Antibody side chains against a grass phosphatase domain

A phenylalanine on a helix, with the antibody's heavy chain gathered around it, is the landmark of this site. The target is a tyrosine-specific protein phosphatase domain-containing protein from the grass family, Poaceae, possibly just one domain of it, and the binder is an antibody Fv. Every complex here is a prediction, and every effect on binding is read from its computed interface score rather than measured.

Target sequence: MGISKVTGIAATALLVSSLALRQAGVRAAATAPILATSCVAYVVTVASHTAVNVPWILGKTPSGRFPLWSSVLFGPFLMLARTYAKVKRFLRKENVYDEIAQGLYLGGWPFMAKHLPPGDPSVVDCTCELPRSSFVKVDEYVCLATWDTRAPLPSQIEFAARWACEKRAQGKPVYVHCAFGKVMEEVPVSCAQF

Starting antibody: VH: QVQLVQSGAEVKKPGASVKVSCKASGYDFLLGNIQWVRQAPGQGLEWMGEINPYADEPEYTENFKDRVTMTRDTSTSTVYMELSSLRSEDTAVYYCARLLFDPEKGKLYSVWGQGTLVTVSS VL: DIQMTQSPSSLSASVGDRVTITCGASENIRNRLNWYQQKPGKAPKLLIYGASNLADGVPSRFSGSGSGTDFTLTISSLQPEDFATYYCQNMYDSPKTFGQGTKVEIK

Backbone model:
């Protein structure tokens, strides 16, 4: 079940709720935020669809930050994505990361310092919806903005691989992550195919 | 051939600004940080800062952060260092540099620009 | 800021001598330390990265050791072309400060 279907269902539920509240007599000013959120959710639905695949629409910068316009426009979606990742981490009793080769780790979004592998790793972030955490330095970070369950573009993979090789030569571990790590409904996690 | 080629020497008066360019060629420009290091006559090396050309985010030494700006232009594969409010003690050779990985040897090496002498005199 | 302190500030040695230069960091920088050689009028050249790894094109008489706060560059048999100034650099965290330098002169 892809992110496009989930957001489409949510957008439709929000639209129906907004209309129902209007028919029940709730003021337009009170229902307008619900309708606006529905419209933004539909934008995310279209942008995340396999035929469209536009992860850059969320505006995540190469440094892993969301500019003000994106934080305002996509705020509800971005906040829900962060919340969902944290809740899923808490509910699943799995390691945040696993070492798949000497010095190379795969895992989920590190939102606490303890989530990082040891050795001050260099980080490859394969998400478009989650921010770079404050304890990850920008000079040790590369963002391959990618919808969940999708592979980065071949050119992004090539760039990240060369970057990672330079970091490994310097003796730094490399941590590649997506939102949830390797546990993704038996669908290969795109960052794991790095 | 990997190169960093810097702009030419400059003579400035106190209070002016200088902008030194560093053009990269022979490698993927975005693939790593470029640092700026200066050396006053007869003195040691002083790290000024670095820029991540991929993220377009510089980091500066505290002493320079109010006077220095590092930028990059991806279309020309060039980084810039601009130092404002020049003083006579800013007279130095300014270098850009980065580390590169040689995959055949499995080792790192450094590439440095040729240096740009900036002279600040009244 | 991490301060890097080199010792000695200068030394004189004969061809064939074993030369040792030390570099101390004010904080634990793990093995994130580079050594550079600079000859007069030229840009620096990387000798050692990651405290102990020999850079591409550097003769095997150069070696580095140490971790944490104390680091050493060793030239096992000094050659005439080795007179230069040597610098260590913190590579662990910004600011990536240099040591003050050690000038090696050949008698």

Heavy-chain residues carry the prefix H: and light-chain residues L:, while target residues have none. Numbering runs sequentially along each chain.

The phenylalanine is F159, and its helix continues through R162, W163, E166, A169 and Q170. CDR-H1 covers the F159 end and CDR-H3 the other. CDR-H2 reaches P62, S63 and the stretch from V138 to C143, while the light chain meets the charged loop residues D120, K137, D139 and K172. Each variant is compared with the baseline, the best design up to that point.

1. The variant with H:L31F and H:A55L is predicted to diminish binding severely, so the baseline stays. In CDR-H1, H:L31 lies against F159, R162, W163 and E166; in CDR-H2, H:A55 touches P62 and S63. Both swaps add bulk where a side chain already meets the target, so crowding is a reasonable guess. The variant cannot be placed reliably, however, which leaves no new contacts to inspect and no way to divide the blame.

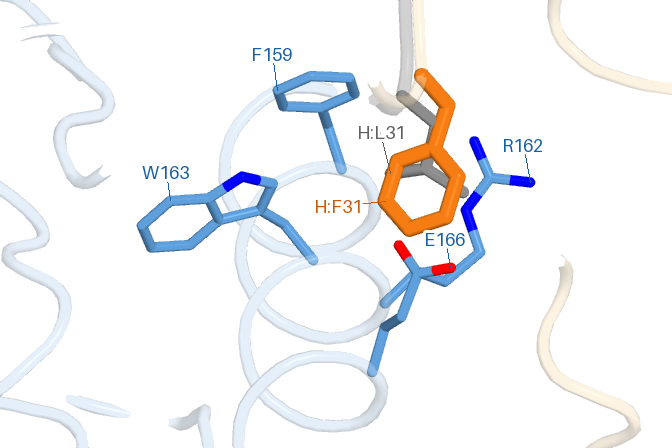
H:L31F beside F159, R162, W163 and E166, with the old side chain in gray, the new one in orange and target residues in blue. Only one of the repeated predictions is pictured each time, with dashes for its possible hydrogen bonds; the text counts only contacts that most of the models share.

2. Pairing H:Y54M with H:R98K is predicted to be neutral, and neither is kept. The CDR-H2 tyrosine contacts P62, V142 and F159 and hydrogen-bonds to the C143 backbone, whereas methionine retains only F159. In CDR-H3, the salt bridge from H:R98 to E166 dwindles to a glancing contact with the shorter lysine. Elsewhere, L:R30 loses its salt bridge to D120 and L:R32 gains a hydrogen bond to the G171 backbone. Either the lost interactions are worth little or the rearrangement offsets them.

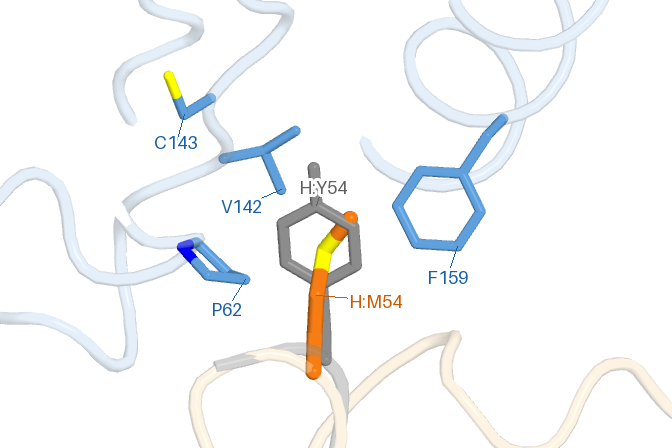
H:Y54M with target residues P62, V142, C143 and F159.

3. With H:N33V and H:L99W, computed binding is essentially unchanged, and the baseline stands. H:N33 in CDR-H1 only grazes D139, as does the valine. Likewise, leucine and tryptophan at H:99 in CDR-H3 both just brush E166. Even a large indole adds no real packing, presumably because this position offers it little target surface to cover.

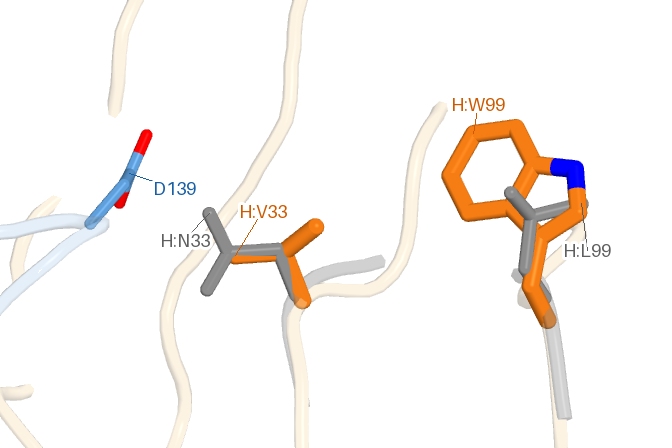
H:N33V and H:L99W, with target residue D139.

4. Computed binding goes down sharply with H:L31I and L:Y49R, and both are discarded. Isoleucine meets the same helix residues as leucine. The framework residue L:Y49 hardly reaches A169, but arginine hydrogen-bonds to its backbone and lies against Q170. Meanwhile H:L108 loses A169, and the salt bridge between L:R30 and D120 opens. With other contacts gained around D139, these changes do not explain so large a drop. Both variants that replace H:L31 fare badly, hinting that leucine's shape matters, although each has a second swap.

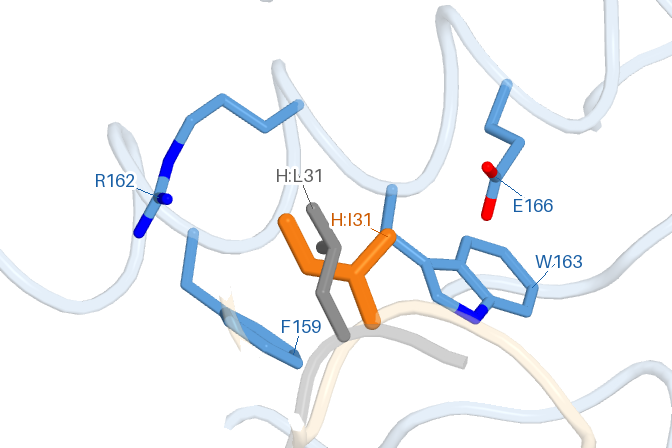
H:L31I against F159, R162, W163 and E166.

5. The combination of L:R32L and L:M91H is superior by the score and becomes the baseline. In CDR-L1, L:R32 hydrogen-bonds to the G119 backbone but also presses its positive charge against K172. Leucine gives up the bond, removes that pairing and rests on G171. In CDR-L3, methionine has no consistent contact and histidine only skims Q170. The heavy chain also gains hydrogen bonds, from H:N33 to the D139 backbone and from H:N52 to the Y141 backbone, and H:E57 forms a salt bridge with R132. Charge relief and better seating are both plausible causes, and neither swap can claim the gain alone.

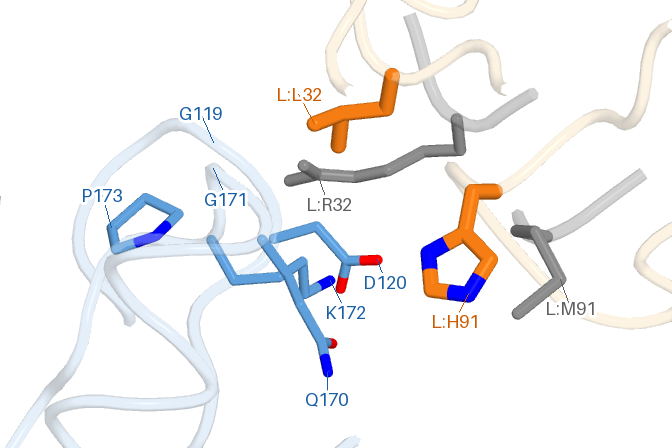
L:R32L and L:M91H among G119, D120, Q170, G171, K172 and P173.

6. H:L108I with L:Y49F leaves the score about level, so neither is adopted. Isoleucine at H:108 in CDR-H3 covers A169 and Q170 as leucine does, and phenylalanine at L:49 stays as marginal to A169 as tyrosine. L:S94 picks up hydrogen bonds to K137 and D139 without a net benefit. This end of the helix seems to accept either aliphatic shape, with no evident need for the tyrosine hydroxyl.

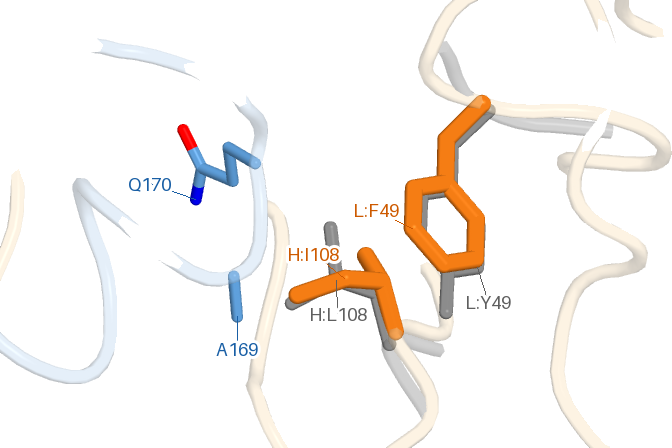
H:L108I and L:Y49F near A169 and Q170.

7. The swaps H:D28K and H:L99F are predicted to be strongly deleterious and are dropped. In the current baseline, H:D28 of CDR-H1 lies on F159 and forms a salt bridge with R162. Lysine loses both, making only a faint contact with E158. Phenylalanine at H:99 remains on the fringe of E166 and Q170, like the leucine. Since that position has already tolerated tryptophan, the charge reversal beside R162 is the likelier culprit.

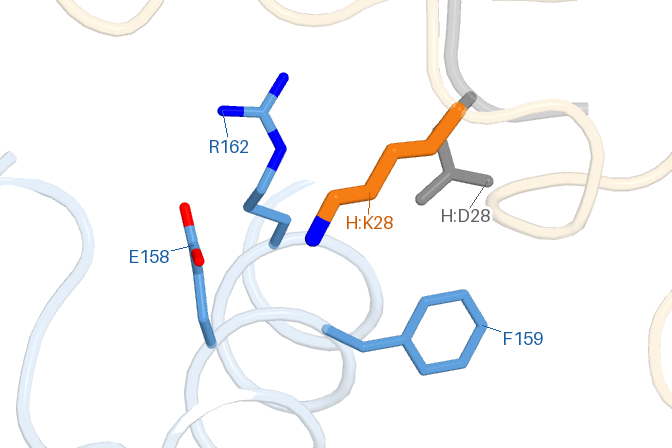
H:D28K with E158, F159 and R162.

8. A variant carrying H:D28V and H:N52K is far inferior by the score, leaving the baseline in place. Valine cannot reproduce the aspartate's salt bridge to R162. In CDR-H2, H:N52 hydrogen-bonds to the backbone of V138 and Y141, a job suited to a short amide and probably awkward for a long lysine, despite the acidic residues nearby. No dependable pose emerges, so both explanations are inferences from the old contacts.

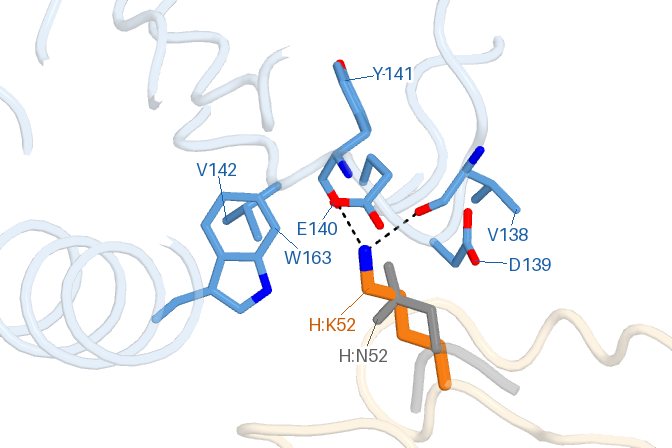
H:N52K beside V138, D139, E140, Y141, V142 and W163.

9. Computed binding goes down when H:E57D is combined with L:S94G, and the pair is rejected. The CDR-H2 glutamate hydrogen-bonds to S63, contacts V138 and forms salt bridges with R65 and R132. Aspartate, one methylene shorter, keeps only V138, so it may be holding a charge near the target without a partner. In CDR-L3, serine lightly touches K137 and D139, while glycine loses D139 and could loosen the loop. Either swap might contribute.

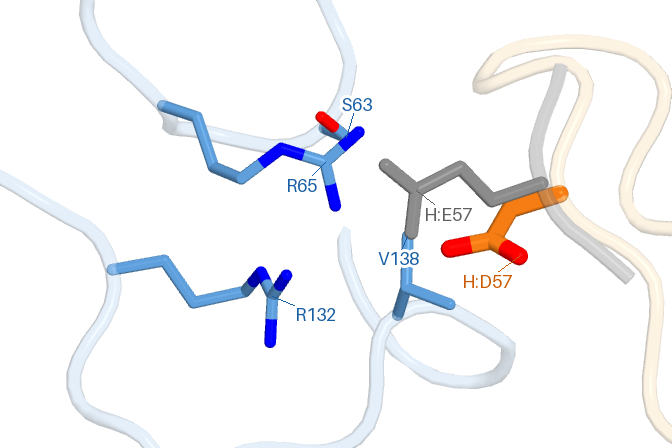
H:E57D with S63, R65, R132 and V138.

10. Together, H:A55K and L:D93S are predicted to diminish binding greatly, and the baseline is retained. Lysine replaces a methyl group lying against S63. Serine removes the CDR-L3 salt bridge from L:D93 to K137, though it also removes an unfavorable approach to D120. The complex has no trustworthy pose, just as when H:A55 became leucine. That suggests limited room at H:55, but the lost salt bridge could matter too.

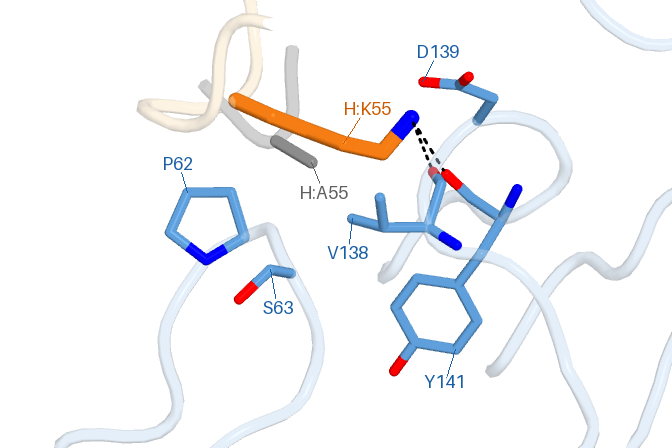
H:A55K near P62, S63, V138, D139 and Y141.

11. H:E50G plus L:S94K is inferior by the score and is not carried forward. H:E50 in CDR-H2 sits against D139, acid beside acid, so removing it and offering a lysine nearby looks attractive. Yet neither the glycine nor the lysine makes a steady target contact. The glutamate's packing may be worth more than its charge costs, or serine may matter at L:94, since both variants that replace it score lower.

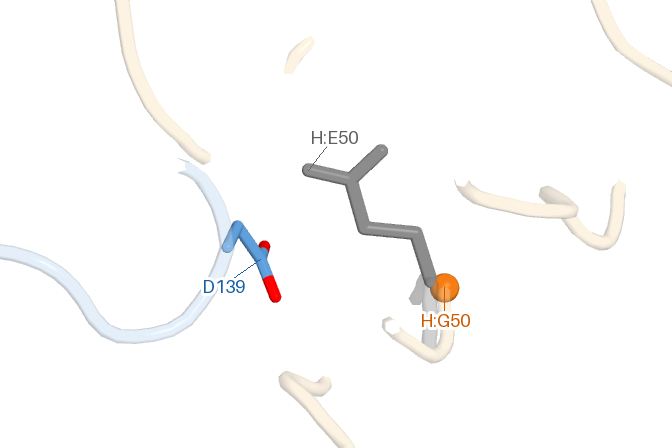
H:E50G beside D139.

12. The variant with H:Y54V and H:L100P is predicted to boost binding, and it takes over as the baseline. Valine gives up the tyrosine's contacts with P62 and C143, including the backbone hydrogen bond, but keeps V142 and F159. H:N52 now also packs against D139. In CDR-H3, proline is as peripheral to E166 as leucine, so any help from it may come through stiffening the loop. The credit cannot be split. Together with the methionine variant, this suggests that H:54 needs no aromatic ring so long as it supplies hydrophobic contact.

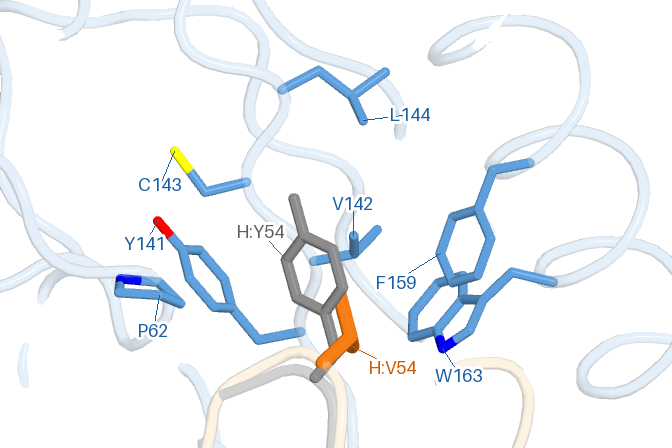
H:Y54V among P62, Y141, V142, C143, L144, F159 and W163.

13. Two neighboring swaps in CDR-H2, H:E57A and H:P58A, are predicted to be beneficial and enter the baseline. By now the glutamate contacts S63 and V138 and pairs with R132; alanine keeps only V138. Neither residue at H:58 engages the target consistently. Lost contacts alone cannot explain a gain. Aspartate also kept only V138 and its variant scored lower, so an uncharged methyl may suit this spot better than an unpaired acid. Alternatively, removing the proline may let the loop settle.

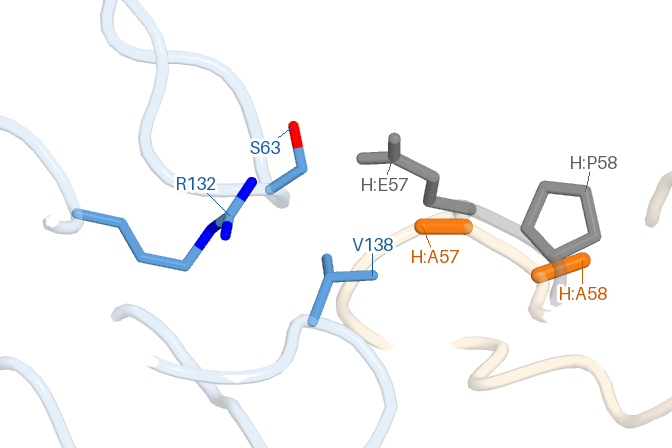
H:E57A and H:P58A with S63, R132 and V138.

14. Combining H:S110A with the reversion L:L32R is predicted to be neutral, so the baseline keeps its serine and leucine. H:110 in CDR-H3 has no stable target contact either way. The restored arginine hydrogen-bonds to the backbones of G119 and G171 but again crowds K172, while L:R30 loses its own bond to G171. These effects may cancel. The result also cautions against attributing the gain in variant 5 simply to removing this arginine.

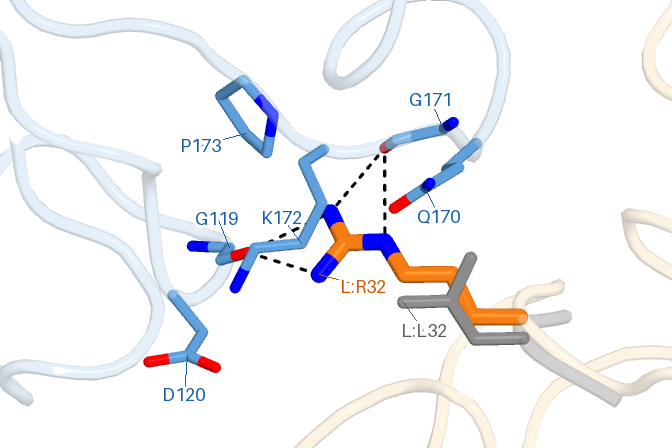
L:L32R among G119, D120, Q170, G171, K172 and P173.

15. The score hardly moves with H:L99N and H:P103L, both in CDR-H3, and neither is taken up. Asparagine skirts E166 and Q170 just as leucine does. H:P103 has no regular contact, and leucine there only just reaches C165. Both positions appear too peripheral for these changes in size and polarity to count.

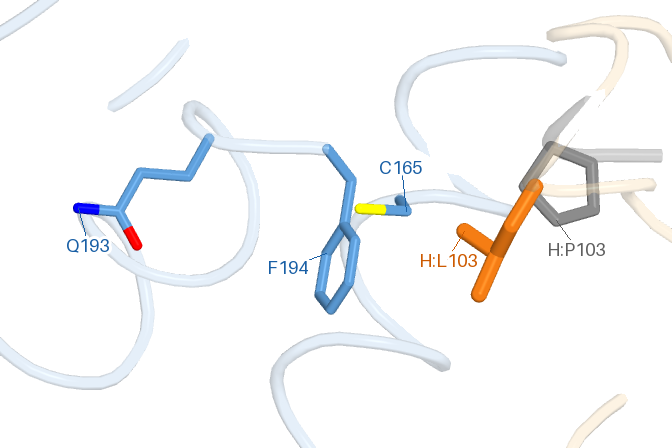
H:P103L near C165, Q193 and F194.

16. With H:A55R and H:L108R, computed binding goes down steeply, and both swaps are set aside. In this baseline H:A55 makes a backbone-to-backbone hydrogen bond with S63, an approach close enough that arginine may not fit. The other arginine puts a charge where H:L108 covers A169 and Q170. The variant has no reliable pose, so neither effect can be confirmed, but this is now the pattern for leucine, lysine and arginine at H:55.

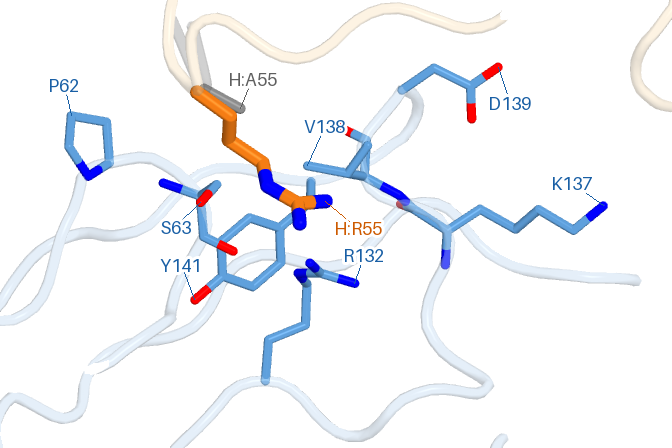
H:A55R, with the variant laid onto the earlier design's pose, near P62, S63, R132, K137, V138, D139 and Y141.

The best design is the baseline from variant 13, carrying H:Y54V, H:E57A, H:P58A, H:L100P, L:R32L and L:M91H. It is far superior to the start by the score, and its interface is predicted with confidence.

Final antibody: VH: QVQLVQSGAEVKKPGASVKVSCKASGYDFLLGNIQWVRQAPGQGLEWMGEINPVADAAEYTENFKDRVTMTRDTSTSTVYMELSSLRSEDTAVYYCARLPFDPEKGKLYSVWGQGTLVTVSS VL: DIQMTQSPSSLSASVGDRVTITCGASENIRNLLNWYQQKPGKAPKLLIYGASNLADGVPSRFSGSGSGTDFTLTISSLQPEDFATYYCQNHYDSPKTFGQGTKVEIK

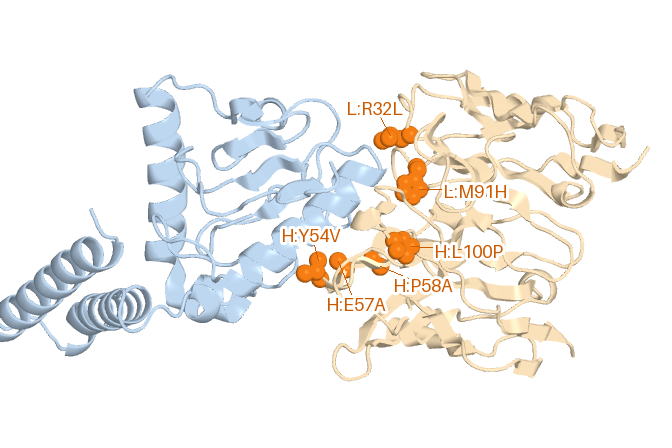
The whole final complex, with the target in pale blue, the binder in pale orange and side chains that differ from the start as orange spheres.

For this target, the predictions favor mostly hydrophobic cover along the helix. H:D28, H:L30, H:L31 and H:V54 surround F159, with H:L31 extending to R162 and W163 and H:V54 to V142. Leucine is the safest choice at H:31, and aspartate at H:28, within reach of R162. Farther along, H:F101 covers C165, E166, A169 and F194, and either leucine or isoleucine at H:108 covers A169 and Q170. H:R98 pairs with E166, although a lysine variant is tolerated.

Along the loop and strand from K137 to Y141, the models favor short polar side chains: H:N33 and H:N52 bond to the backbone and L:S94 to D139, while the charged L:D93 and L:K96 pair with K137 and E140. Small residues suit CDR-H2, with alanine at H:55 beside S63 and at H:57 against V138. L:R30 bonds to the G119 and G171 backbones, and L:32 can be leucine or arginine.

The changes to avoid, bearing in mind that each was tested with a partner, are bulk at H:55, reshaping H:L31, losing the acid at H:28, an aspartate at H:57, and long basic side chains at H:52, H:108 or L:49. Nor does every like-charge pair need repair: the best predicted interface still has H:E50 and H:E59 beside D139.